Side-chain swaps in a minibinder against a Roadblock/LC7 protein

The target is a Roadblock/LC7 domain-containing protein from an unclassified Methylomonas.

Target sequence: MPWFQAQMAELQRLAEEYALSQQQTASNIVNVSEKMRLKRAEFIDAVQVLVDKIGKIKGISACAAYHDGLILAQSAHSAAIDAFGATLQESARAAQQGAALLGLGELEQIVIVGAKNKVAMLSIGPLMLCISSPKQINLALALNRRPH

Starting binder: SLSSLLKSPSSALALFIAALALSVFGEEFGLKDKDDDDDDIDVDVVFPNDNTIKITLTNGNGDEVTVYITFNIPKDKRKDIKKNTKEFIKEAAS

All structures and binding changes here are computational predictions, not experimental observations.

The first candidate combines Leu20Phe in the binder's second helix with Phe71Ile and Asn72Pro in the loop after its third strand, and it ranks better than the start. Phe20 keeps leucine's contacts with target Ser91 and Ile112 and adds the hydrophobic Leu88 and Ile110. Ile71 covers much the same patch as the old ring, adding target Glu106. Pro72 gives up hydrogen bonds to target Glu106 and Glu108 and rests against Gly105. All three swaps carry forward.

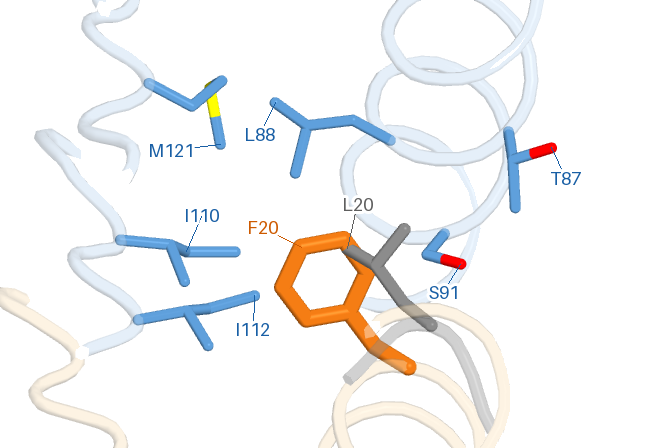
Leu20Phe, with the old side chain in gray, the new one in orange, and target Leu88, Ser91, Ile110 and Ile112 in blue. These views use one predicted model apiece and draw its polar contacts as dashes; the text goes by what most predictions agree on, which may be fewer bonds.

Leu13Arg in the second helix, Thr70Ser in the third strand and Ile71His together make a far poorer predicted binder. The pose shifts, Arg13 moves from target Leu102 to Leu104, Ser70 loses the backbone hydrogen bond to target Glu108, and His71 finds no lasting partner. Removing so much nonpolar surface is a plausible cause, though no single swap can be blamed.

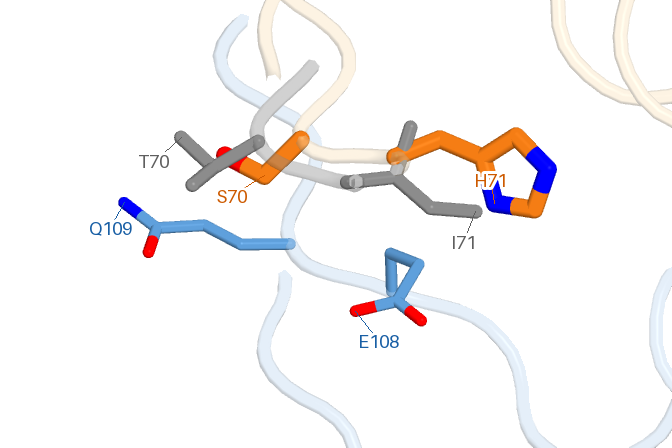
Thr70Ser and Ile71His near target Glu108 and Gln109, with the old binder overlaid on the new pose.

Pro9Lys, in the second helix, leaves the ranking about the same and is not kept. Proline touches target Leu101 and Leu102, while lysine retains only Leu101, which suggests some tolerance here.

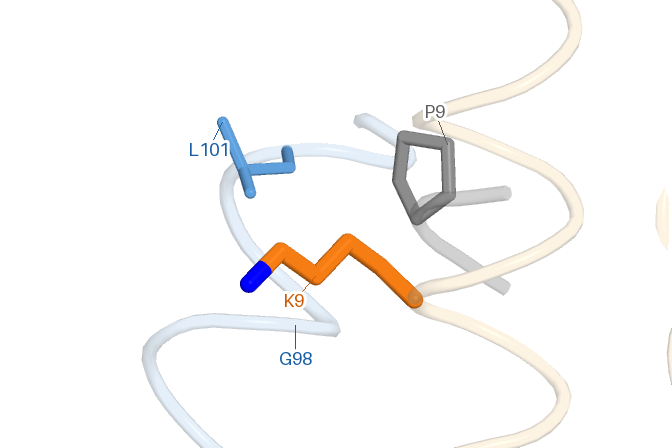
Pro9Lys beside target Gly98 and Leu101, with the old binder overlaid on the new pose.

Phe20Leu restores the starting residue and is predicted to bind about as well as the best design so far. Leucine loses target Leu88 but still reaches Ser91, Ile110 and Ile112. Either hydrophobic side chain seems adequate, so the first candidate's gain probably owes more to its loop swaps. Phe20 stays.

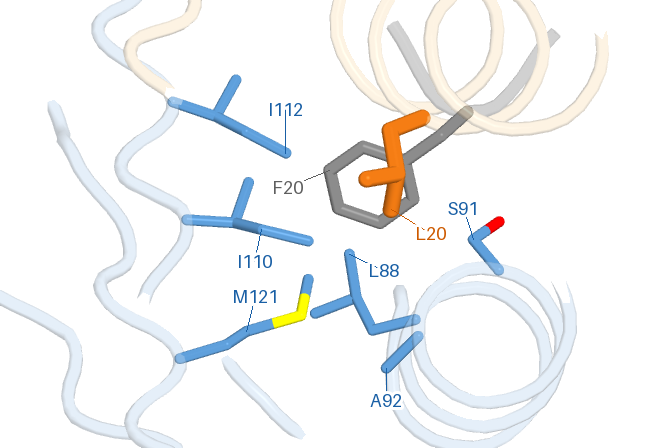
Phe20Leu among target Leu88, Ser91, Ile110 and Ile112.

Tyr68Leu and Ile69Thr in the third strand, together with Pro72His, are expected to hurt. Leu68 keeps the backbone hydrogen bond to target Val111 but loses tyrosine's packing against Val111 and Val113. Thr69 touches target Leu107 instead of Ile110, and His72 forms a backbone hydrogen bond with target Gly105. The likely lesson is that strand pairing also needs side chains that cover the target's nonpolar residues.

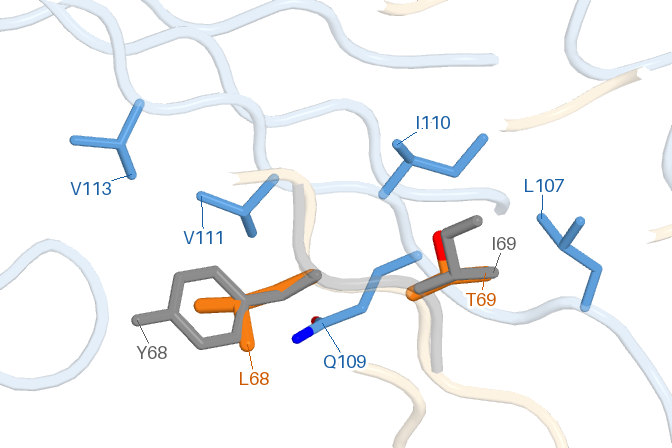
Tyr68Leu and Ile69Thr opposite target Leu107, Ile110, Val111 and Val113.

With Phe25Tyr in the second helix, Thr66Val in the third strand and Ile71Arg, the design ranks worse. Tyr25 keeps target Ile112 but loses Gly114, while Val66 preserves the backbone bond to target Val113. Arg71 only grazes target Leu104 and Glu106, where isoleucine sat against those residues plus Ala99 and Leu107, and the pose shifts. A charge on that largely hydrophobic patch may be the problem, but it is not tested alone.

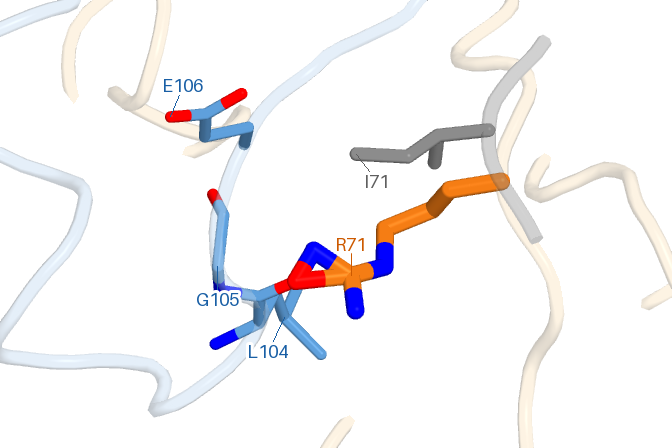
Ile71Arg near target Leu104, Gly105 and Glu106, with the old binder overlaid on the new pose.

A candidate carrying Val24Ala in the second helix, Val67Pro in the third strand and Lys77Arg in the third helix is predicted to bind far worse. Both valines previously touched target Ile112, but this variant cannot be placed reliably, so its contacts are unknown. Proline lacks a backbone NH and often distorts strands, which makes it a reasonable suspect.

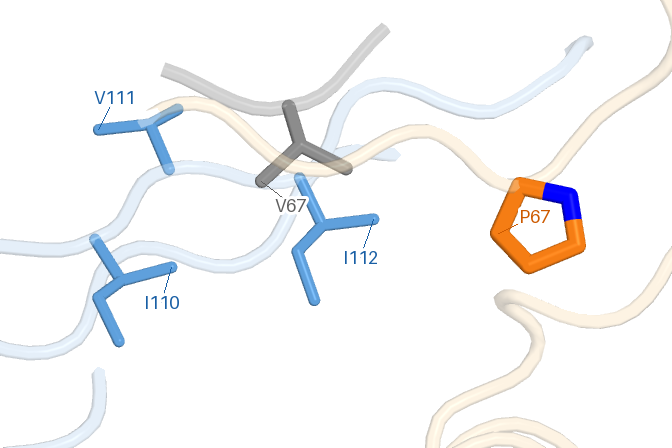
Val67Pro, superimposed on the earlier pose, beside target Ile110, Val111 and Ile112.

Ile71Trp alone gives a poorer predicted binder. Tryptophan reaches target Ala95 and hydrogen-bonds to the Gly105 backbone, but leaves Leu104. Meanwhile, binder Leu13, Phe16 and Phe20 lose target Leu102, Ala94 and Ile112, respectively. The bulky ring seems to win local contacts at the expense of the second helix's fit.

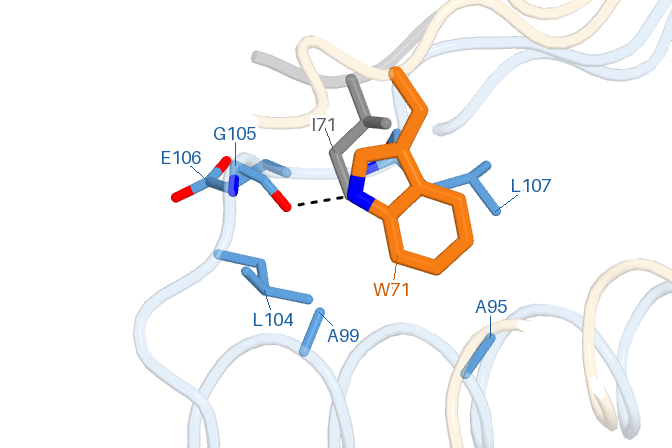
Ile71Trp with target Ala95, Ala99 and Leu104 through Leu107.

Val24Lys ranks about level with the best design so far and is not adopted. Lysine trades valine's contact with target Ile112 for Phe84, perhaps because its flexible chain can turn aside and lay its methylene groups against the ring.

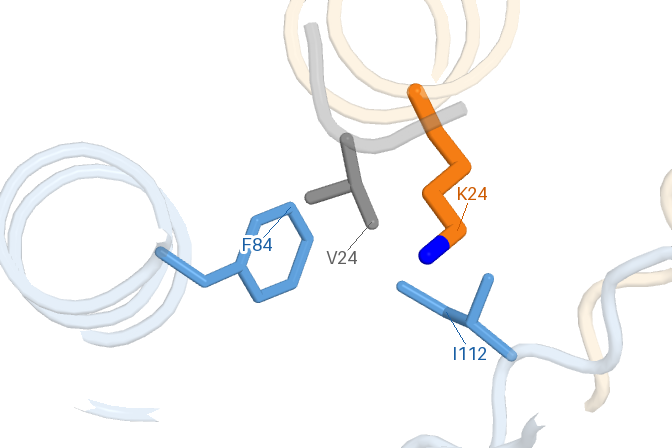
Val24Lys with target Phe84 and Ile112.

Phe20His, the loop swap Pro74Val and Lys77Met are together expected to hurt. His20 hydrogen-bonds to target Ser91 but abandons Leu88, Ile110 and Ile112. Val74 loosens its hold on target Leu104, while Met77 settles against target Leu102. The polar bond probably fails to repay the lost hydrophobic packing, although the other swaps may contribute.

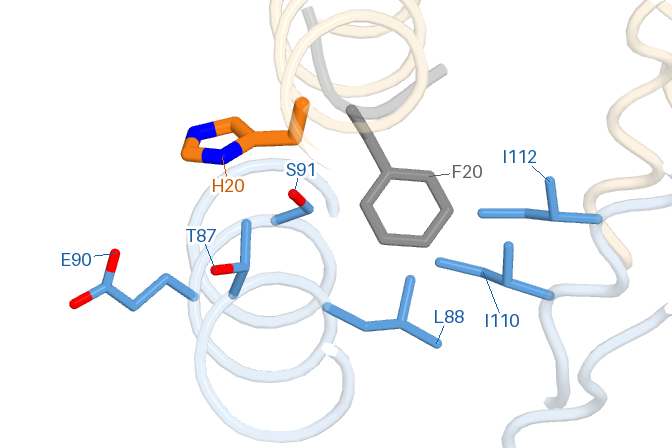
Phe20His among target Leu88, Ser91, Ile110 and Ile112.

Combining Glu28Val in the second helix with Tyr68Asp and Thr70Leu ranks far worse. No dependable complex emerges. Glu28 had only skimmed the target, whereas Tyr68 covered target Val111 and Val113, and Thr70 bonded to target Glu108 and Gln109. Aspartate, charged and poorly suited to strands, looks an awkward substitute beside those valines.

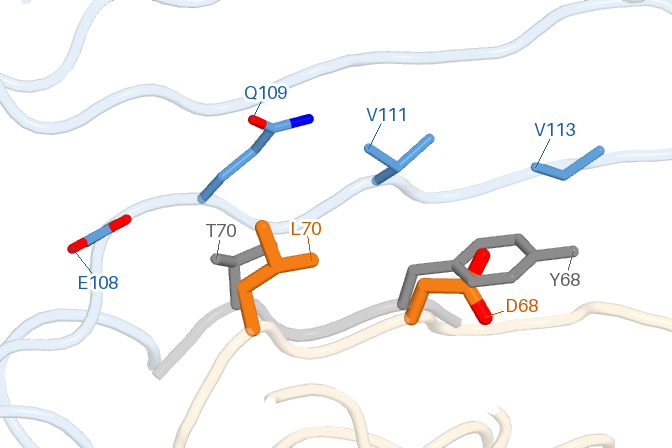
Thr70Leu and Tyr68Asp with target Glu108, Gln109, Val111 and Val113.

Phe16Val in the second helix, Ile69Arg and Ile71Leu yield a far poorer predicted binder. Its position on the target is too uncertain to read contacts from. Beforehand, Phe16 lay against target Ala94 and Ala95, and Ile69 against target Ile110. Arginine at 69 could force a charge into a nonpolar seam, but the effects cannot be separated.

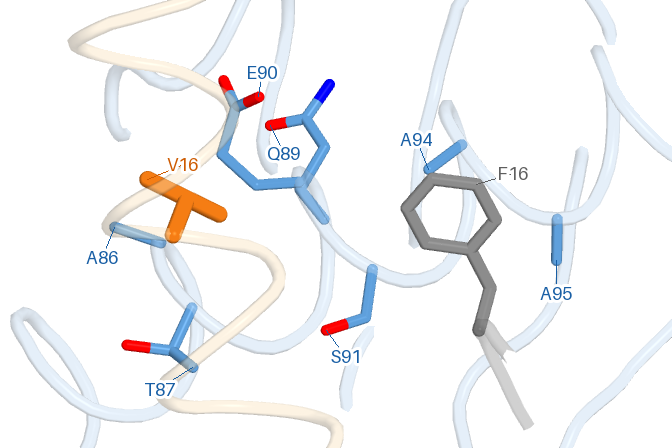
Phe16Val, superimposed on the earlier pose, near target Ser91, Ala94 and Ala95.

Leu13Phe, Phe16Gly and Glu27Leu, all in the second helix, are expected to help. Phe13 extends from target Leu102 onto Gly98 and Ala99, whose small size leaves room for a ring. Gly16 gives up most of the contact with target Ala94 and Ala95. Where glutamate had no stable partner, Leu27 meets target Phe84, Thr87 and Leu88. Broader nonpolar coverage of the target helix plausibly explains the gain, and all three swaps join the best design so far.

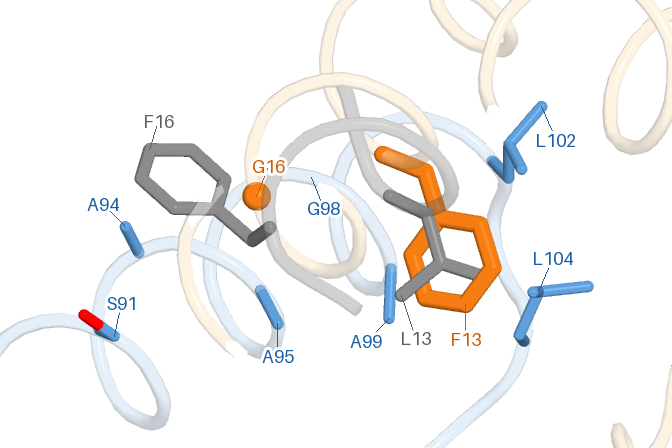
Leu13Phe and Phe16Gly along target Ala94, Ala95, Gly98, Ala99 and Leu102.

With Pro9Asn, Phe13Leu and the third-strand swap Val65Ala, the design is predicted to bind worse. Asn9 keeps proline's partners and adds a hydrogen bond to the target Leu101 backbone. Leu13 still reaches target Gly98, Ala99 and Leu102, adding Ala95, and position 65 is peripheral either way. Binder Lys77 loses target Leu102, but the contacts do not clearly explain the decline.

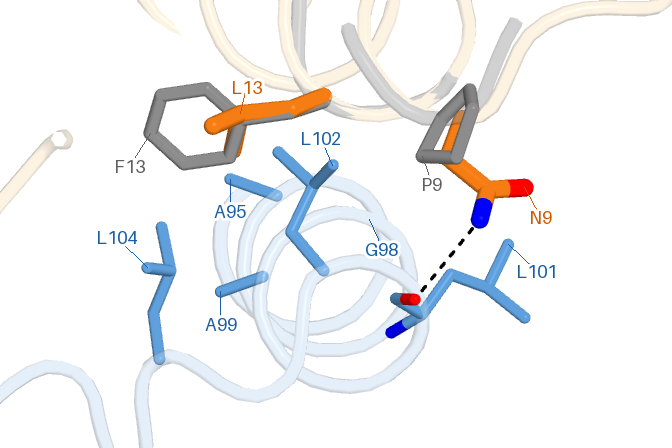
Phe13Leu and Pro9Asn near target Gly98, Ala99, Leu101 and Leu102.

Ile17Tyr in the second helix, with Thr66Leu and Ile71Tyr, ranks far worse. Tyr17 gains packing against target Ala95 and Leu107, Leu66 keeps its backbone pairing, and Tyr71 adds hydrogen bonds to the target backbone at Leu104 and Gly105. However, binder Val24 and Leu27 both lose target Leu88, and Phe20 loses target Ala92. As with Ile71Trp, added bulk may unseat the helix.

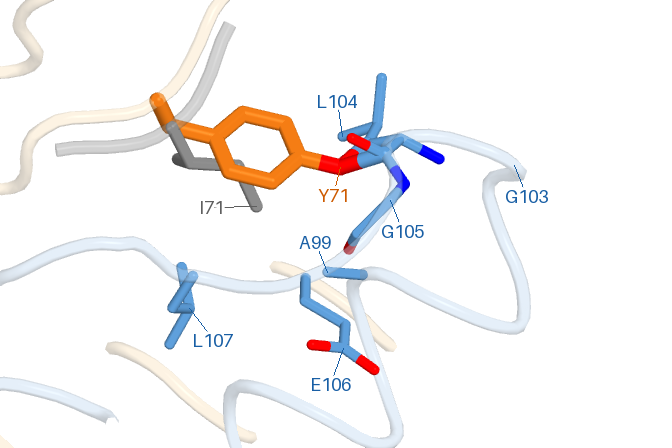
Ile71Tyr beside target Ala99 and Gly103 through Leu107.

Val24Ile on its own is expected to hurt. Both residues touch target Leu88 and Ile112, so the contacts offer no explanation. A larger beta-branched side chain may crowd this spot, being less able than lysine to bend away.

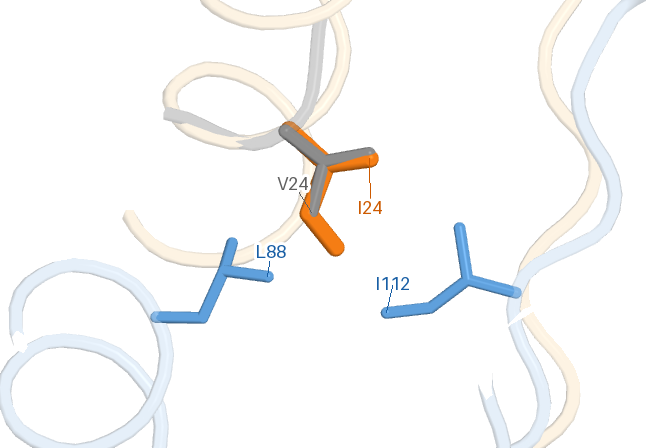
Val24Ile with target Leu88 and Ile112.

Val24Ala on its own is a better predicted binder and is kept. Alanine retains target Ile112 and loses Leu88, while binder Phe13 gains target Ala95 and Glu28 gains target Gly114. A smaller residue may let the whole helix settle more snugly. This also points to Val67Pro or Lys77Arg as the trouble in the earlier Val24Ala candidate, although the background has since changed.

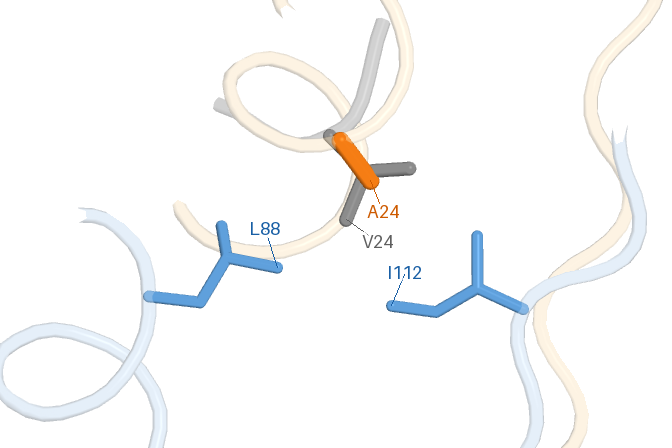
Val24Ala with target Leu88 and Ile112.

Gly16Lys, Ile69Met and Lys77Leu together make little difference to the ranking and are not kept. Lys16 restores packing against target Ala94 and Ala95, Met69 holds target Ile110 but loses Leu107, and Leu77 lets go of target Leu102. The gains and losses may simply cancel.

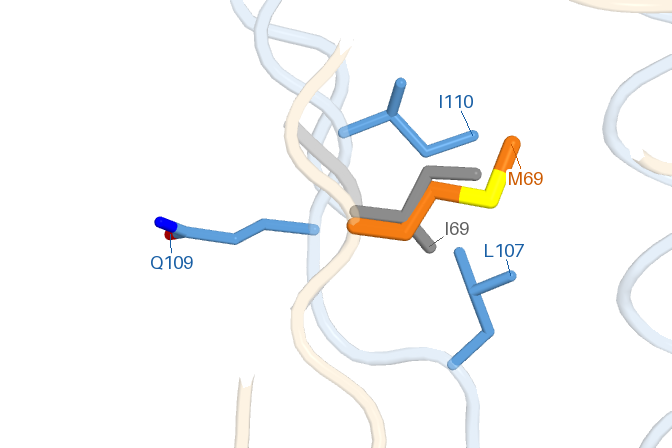
Ile69Met near target Leu107, Gln109 and Ile110.

The best design overall carries Leu13Phe, Phe16Gly, Leu20Phe, Val24Ala, Glu27Leu, Phe71Ile and Asn72Pro. It ranks far better than the start, and its interface is modelled with confidence.

Final binder: SLSSLLKSPSSAFALGIAAFALSAFGLEFGLKDKDDDDDDIDVDVVFPNDNTIKITLTNGNGDEVTVYITIPIPKDKRKDIKKNTKEFIKEAAS

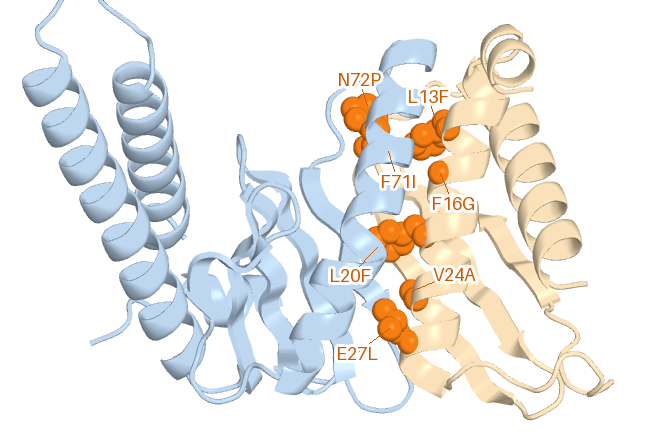
The final complex, with the target pale blue, the binder pale orange and side chains that differ from the start as orange spheres.

The predictions favor a binder that lays a nonpolar helix along the target's Ala83 to Leu102 stretch and pairs a strand with target Glu108 to Val113. On the binder helix, that means Phe or Leu at 20 against target Ile110 and Ile112, and a small alanine at 24. Phe13 over target Gly98 and Ala99 and Leu27 by target Phe84 and Leu88 are favored as a set with Gly16.

On the binder strand, positions 66, 68 and 70 supply the backbone hydrogen bonds, with Tyr68 covering the target's valines and a hydrophobic residue at 69 meeting target Ile110. A compact Ile71 followed by Pro72 suits the target's Leu104 to Leu107 loop.

Single swaps argue against tryptophan at 71 and isoleucine at 24. With less certainty, the combined swaps argue against proline within the strand, tyrosine at 71, and polar or charged replacements at 13, 20, 68, 69 and 71. An extra hydrogen bond is not favored when it comes at the cost of hydrophobic packing.